# Shaping a nanobody against a DUF4387 protein

Our target was a DUF4387 domain-containing protein from Actinomycetota: METLRDLAKTLRSKNCDPFNTTFDVFFDDPHTYRRVKESGAINAADIAAMYGIQPDQVLGIYFLDGAMAFKVTIVKDIPSSDPDCKDVFGAHQHLQLSNVPIPERSCQ

Our starting nanobody, numbered sequentially along its chain, was: QVQLQESGGGLVQAGGSLRLSCAASGSTISNYIMTWYRQAPGKQREWVATMYVGGRTYYASSVEGRFTLSRDNAKNTVYLQMNSLKPEDTAVYYCNLFGRGGDYWGQGTQVTVSS

Nobody measured binding here; every structure and outcome came from computational prediction.

## 1. G54A

We begin in the binder's CDR2, where Gly54 had no steady contact with the target. For G54A, the predicted binding verdict was favorable. The backbone of Ala54 hydrogen-bonded to target Asp46, perhaps because alanine, being less flexible than glycine, steadied the loop. This candidate became our template, the design on which further substitutions were made.

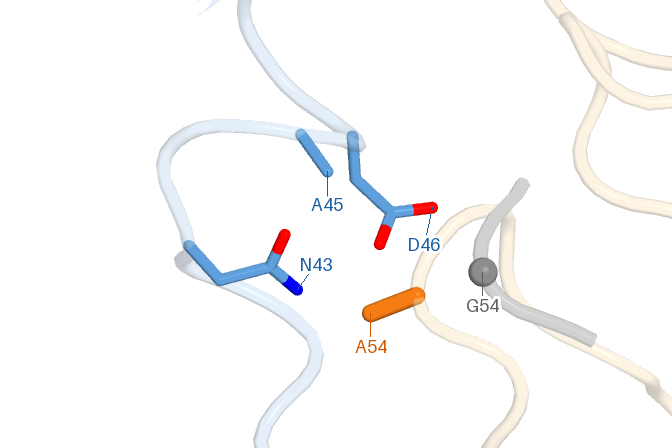
G54A near target Asn43, Ala45 and Asp46, with the old side chain gray, the new one orange and target residues blue. Each close-up shows one of several predicted models, with close polar atoms joined by dashes; the text counts only contacts that most of the models share.

## 2. R100A

Over in CDR3, Arg100 rested against target Gly52. Relative to the template, R100A seemed to leave predicted complex formation unaffected. Ala100 made a main-chain hydrogen bond with the backbone of target Ala49, so the long, charged side chain looked dispensable. The template stayed.

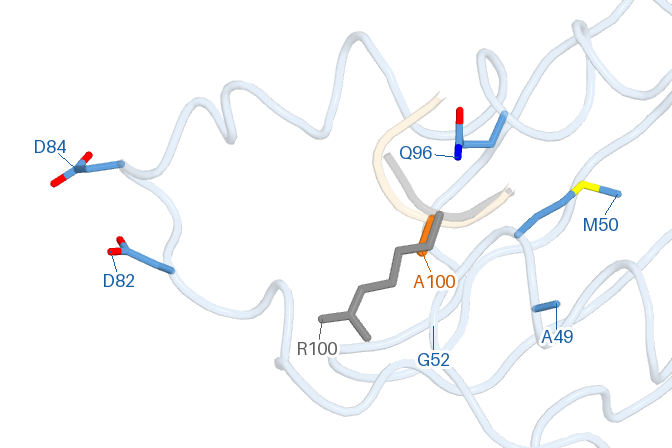
R100A with target Ala49, Met50, Gly52 and Gln96.

## 3. R100K+G102S

This candidate changed Arg100, which lay on target Gly52, and Gly102, which grazed target Gln96. According to the prediction, the pair made the binder far worse at holding the target. The complex could not be placed reliably, leaving no contacts to explain why. Since alanine was tolerated at 100, we might suspect Ser102, but neither substitution was tested alone.

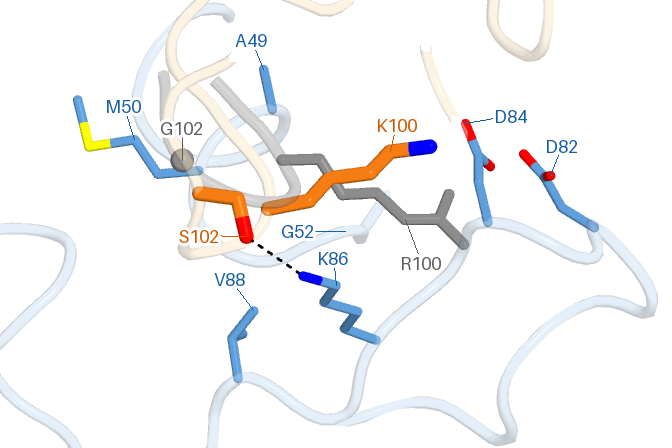
R100K+G102S near target Ala49, Met50, Gly52 and Val88.

## 4. Y58H

Back in CDR2, Tyr58 hydrogen-bonded to the backbone of target Ser39 and lay against Pro103, Ser106 and Cys107. Modelled in the complex, the Y58H variant was seemingly a much stronger binder. His58 kept the hydrogen bond and nestled against Ser39 and Pro103. Notice the wider effect: binder Trp47 and Thr50 now reached target Pro103, and binder Tyr37 reached target Met1. The smaller ring probably let the surfaces settle closer. This became the template.

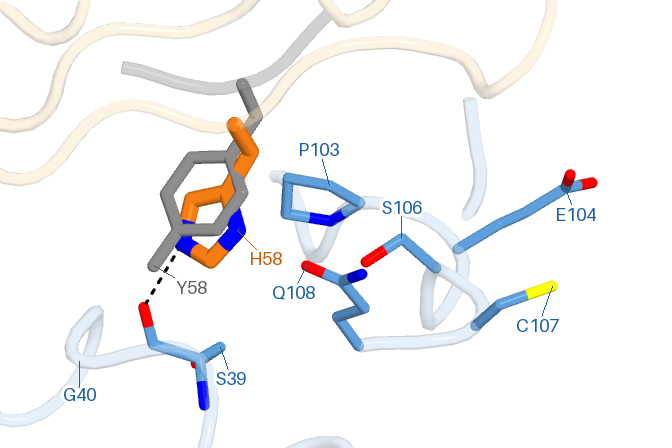
Y58H with target Ser39, Pro103, Ser106 and Cys107.

## 5. V53M+R56Y

In the same loop, Val53 leaned on the target helix at Ala45, Asp46 and Ala49, its backbone bonded to Asp46, while Arg56 hydrogen-bonded to the backbone of target Glu38. Here the computed verdict on binding was unfavorable. Met53 lost Ala45, and Tyr56 traded the hydrogen bond for contact with target Gly40, although binder His58 gained target Cys107. Either loss could have mattered, and we kept the template.

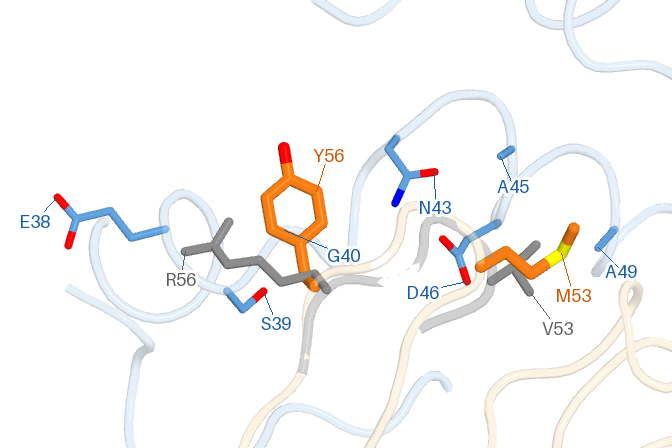
V53M+R56Y with target Glu38, Gly40, Ala45, Asp46 and Ala49.

## 6. M34A+R56Q

Met34, in CDR1, had no lasting target contact, and Arg56 still bonded to the backbone of target Glu38. Against the template, M34A+R56Q was predicted to favor complex formation. Ala34 also stayed clear of the target, while Gln56 bonded to the backbone of target Ser39. A shorter, neutral donor may have suited that spot, but an indirect effect of Ala34 was possible too. Both were carried forward.

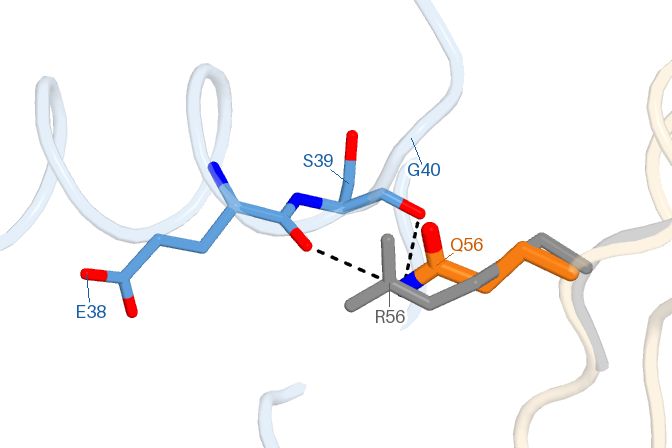
R56Q beside target Glu38, Ser39 and Gly40.

## 7. F98E

Now consider Phe98 in CDR3, whose ring sat against target Met50, Asn99, Val100 and Pro101. The model made F98E far worse at holding the target, and no trustworthy arrangement of the complex emerged. Burying a carboxylate in this largely nonpolar patch would presumably have been costly.

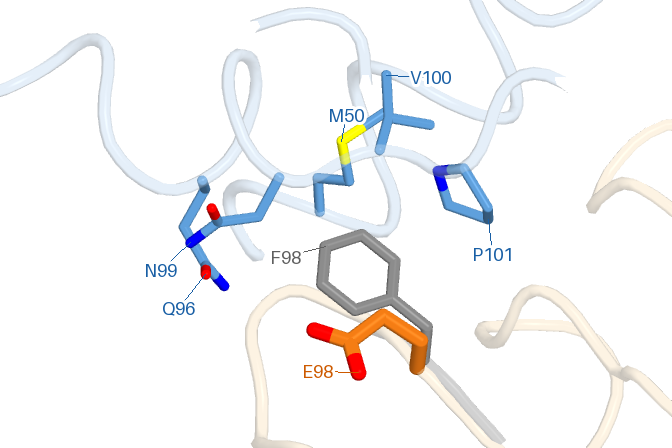
F98E laid onto the earlier design's pose, with target Met50, Asn99, Val100 and Pro101.

## 8. G101R

Further along CDR3, Gly101 only brushed target Gln96. The modelled G101R variant appeared no different as a binder. Arg101 likewise brushed Gln96. Its neighbor Arg100 gained contact with target Met50 and Tyr51 and a backbone hydrogen bond to Gln96, but these brought no evident benefit, so Gly101 stayed.

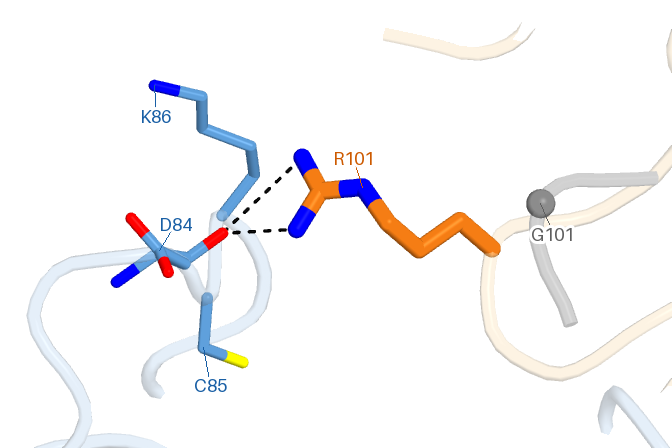
G101R near target Asp84, Cys85 and Lys86.

## 9. R100A+G101R

In this template, Arg100 touched target Gly52 and formed a salt bridge with Asp77, while Gly101 skimmed Gln96. The predicted verdict for the pair was neutral, and the template stood. Ala100 made backbone hydrogen bonds to target Ala49 and Gln96, and Arg101 remained peripheral. Either the salt bridge contributed little, or the backbone bonds compensated.

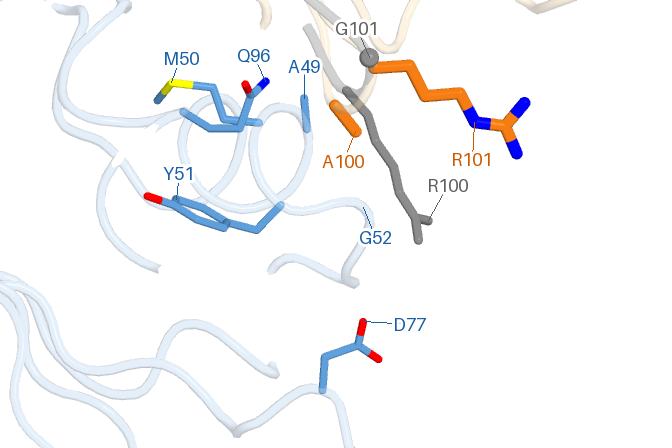
R100A+G101R with target Ala49, Gly52, Asp77 and Gln96.

## 10. Y59P

Tyr59 of CDR2 made only glancing contact with target Ser106. Compared with the template, Y59P seemed to disfavor complex formation in the model. Pro59 had no steady contact. Binder Gln56 switched its bond from target Ser39 to Gly40, binder Tyr52 lost Gly40, and binder Phe98 lost target Met50. Proline may have distorted the strand supporting CDR2.

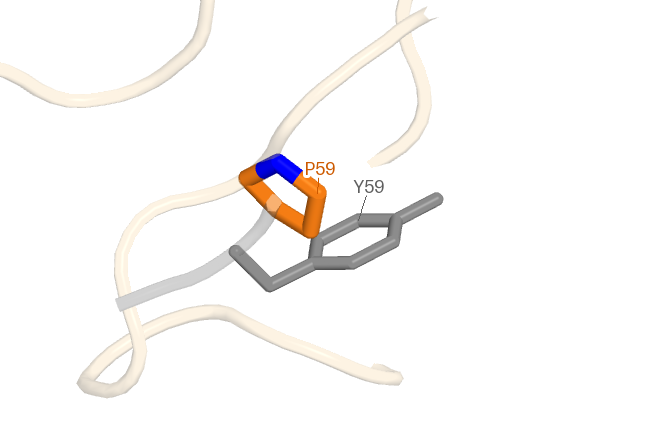
Y59P, with no target residue close enough to be drawn.

## 11. T35N

Thr35, in CDR1, scarcely reached target Met1. By the prediction, T35N left the binder no better or worse at holding the target. Asn35 just grazed target Pro101 instead, apparently exchanging one marginal contact for another. We kept threonine.

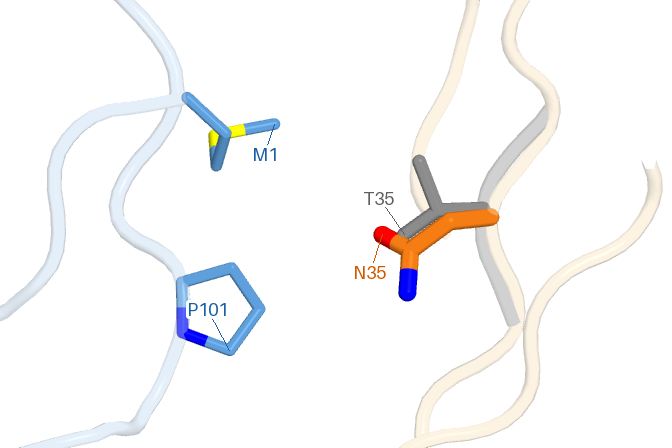
T35N with target Met1 and Pro101.

## 12. R100P

We return to Arg100, against target Gly52 and paired with Asp77. In the modelled complex, R100P looked like a weaker binder. Pro100 touched target Ala49, but binder Val53 lost that residue, Phe98 lost target Met50, and Gly99 lost its bond to target Gln96. Because alanine was tolerated, the likelier cause was proline's constrained backbone, which also lacks an amide hydrogen.

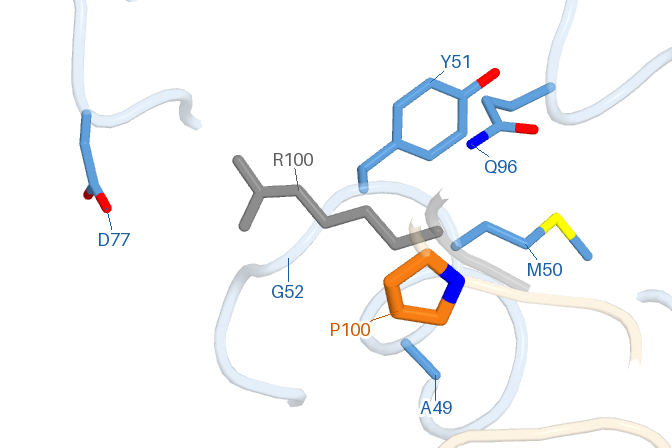
R100P with target Ala49, Met50, Gly52, Asp77 and Gln96.

## 13. Y52F+G99S

Tyr52 in CDR2 lay against target Gly40, Ala41 and Asp46 and hydrogen-bonded to the Pro101 backbone; Gly99 in CDR3 bonded through its backbone to target Gln96. The computed binding verdict was strongly unfavorable. Phe52, lacking the hydroxyl, lost its hydrogen bond and touched Ala41, Asp46 and Pro103. Ser99 bonded to the target's Ala49 backbone instead of Gln96, and binder Gln56 let go of target Ser39. Those lost anchors plausibly mattered, though we could not apportion the blame.

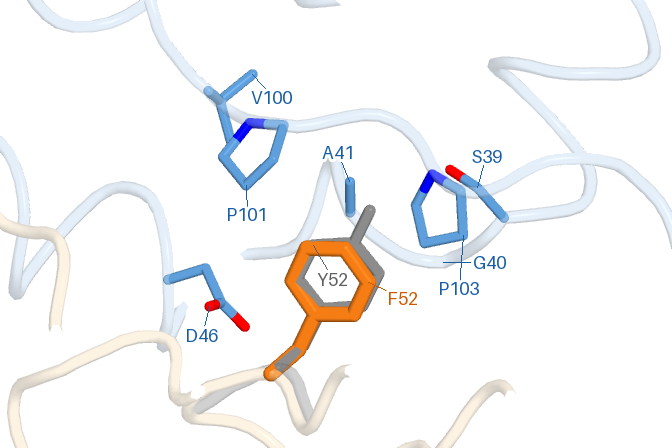
Y52F with target Gly40, Ala41, Asp46, Pro101 and Pro103.

## 14. T28S

Thr28 in CDR1 made no persistent target contact. Relative to the template, T28S was predicted to leave complex formation unchanged. Ser28 made none either, as we might expect of a conservative substitution away from the interface. It was not kept.

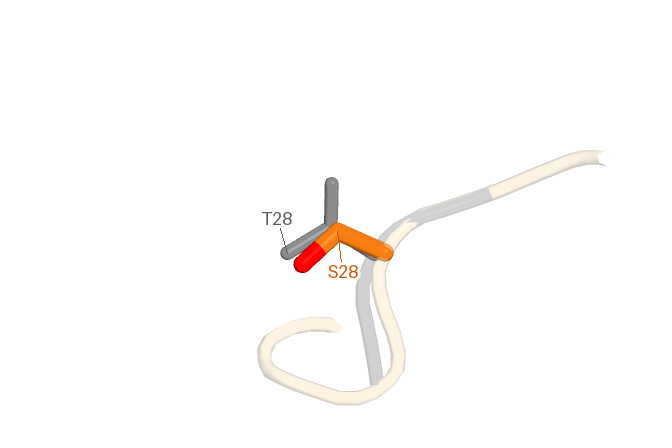
T28S, with no target residue near enough to show.

## 15. Q56P

Gln56 in CDR2 hydrogen-bonded to the backbone of target Ser39. According to the model, Q56P held the target about as well. Pro56 rested on Ser39 and Gly40, while binder Val53 lost target Ala49. Close packing could evidently stand in for the hydrogen bond here. The template retained Gln56.

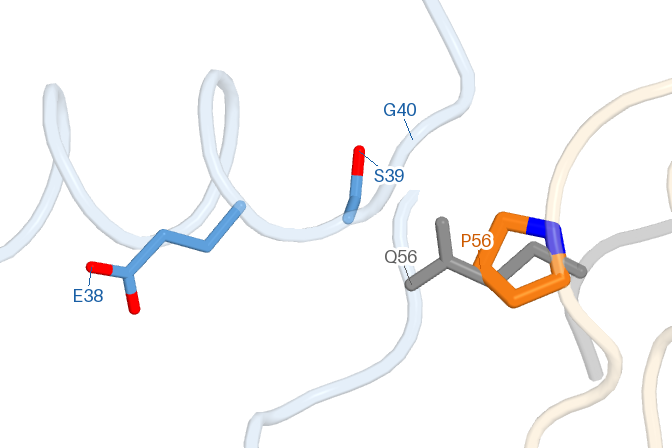
Q56P beside target Glu38, Ser39 and Gly40.

## 16. T50E

Thr50, at the base of CDR2, pressed against target Pro103. Modelled with the target, T50E was seemingly a far weaker binder, and its docking was too uncertain to read contacts from. A longer, charged side chain probably fitted poorly against the nonpolar proline ring.

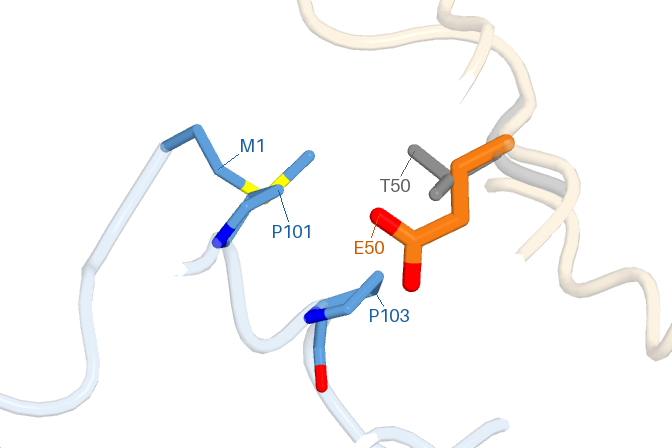
T50E laid onto the earlier design's pose, with target Met1, Pro101 and Pro103.

## 17. F98L

Here again was Phe98, spanning target Met50, Asn99, Val100 and Pro101. For F98L, the predicted verdict was sharply unfavorable. Leu98 reached only Asn99 and Val100. Other contacts shifted too: binder Ile33 gained target Asp46, but Trp47 lost target Pro103 and His58 lost its bond to target Ser39. Taken with the glutamate result, this suggested that the patch needed a broad aromatic ring, beyond mere hydrophobicity.

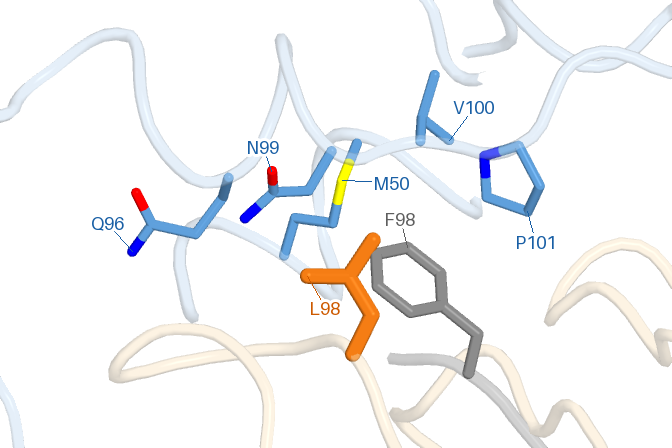
F98L with target Met50, Asn99, Val100 and Pro101.

## 18. G101Y

Gly101 in CDR3 lay at the fringe of target Gln96. Against the template, G101Y seemed not to alter predicted complex formation. Tyr101 stayed on that fringe, and binder Arg100 gained the same contacts as with G101R. Position 101 apparently had room for bulk but little use for it, so the template stood.

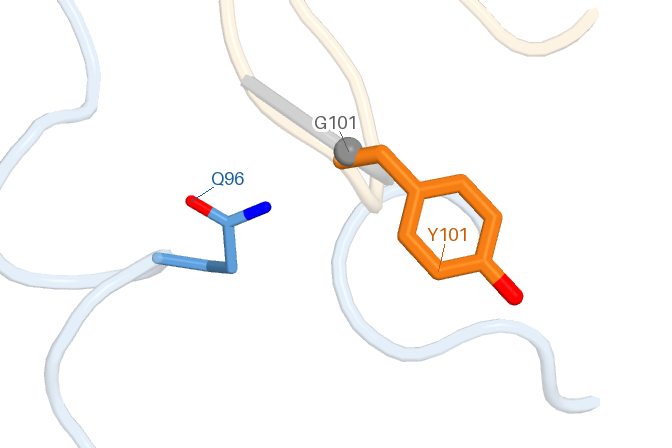
G101Y beside target Gln96.

## What the predictions favored

The best design was the candidate from trial 6, carrying M34A+G54A+R56Q+Y58H. It had a confidently modelled interface and was predicted to bind far better than the starting nanobody.

Its sequence was: QVQLQESGGGLVQAGGSLRLSCAASGSTISNYIATWYRQAPGKQREWVATMYVAGQTHYASSVEGRFTLSRDNAKNTVYLQMNSLKPEDTAVYYCNLFGRGGDYWGQGTQVTVSS

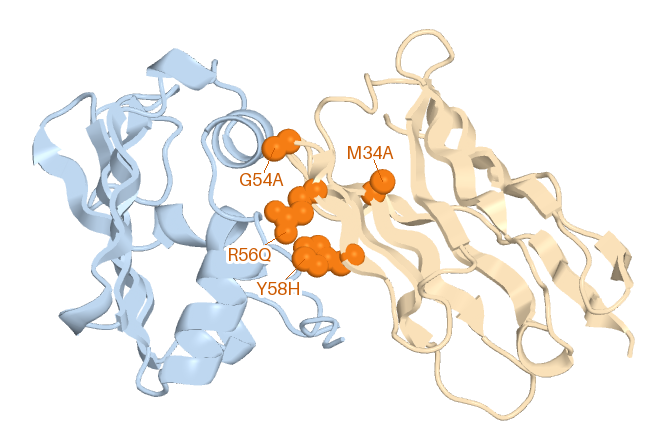
The final complex, with the target pale blue, the binder pale orange and side chains that differ from the start as orange spheres.

So what did this target want? The predictions favored phenylalanine at binder position 98, covering target Met50 and Asn99 through Pro101. Around target Pro103, they favored compact, uncharged partners, His58 and Thr50, alongside framework Trp47, with His58 also bonding to the Ser39 backbone. At target Asp46, they favored backbone hydrogen bonds from Val53 and Ala54. Tyr52, with its hydroxyl, and Gly99 looked worth preserving, though they were only changed together.

Binder positions 28, 35, 56, 100 and 101 allowed some latitude. The predictions argued against glutamate at 50 or 98, leucine at 98, and proline at 59 or 100, and against the pairs V53M+R56Y, R100K+G102S and Y52F+G99S. Overall, they favored a close fit to the target's nonpolar patches, secured by hydrogen bonds involving the backbone.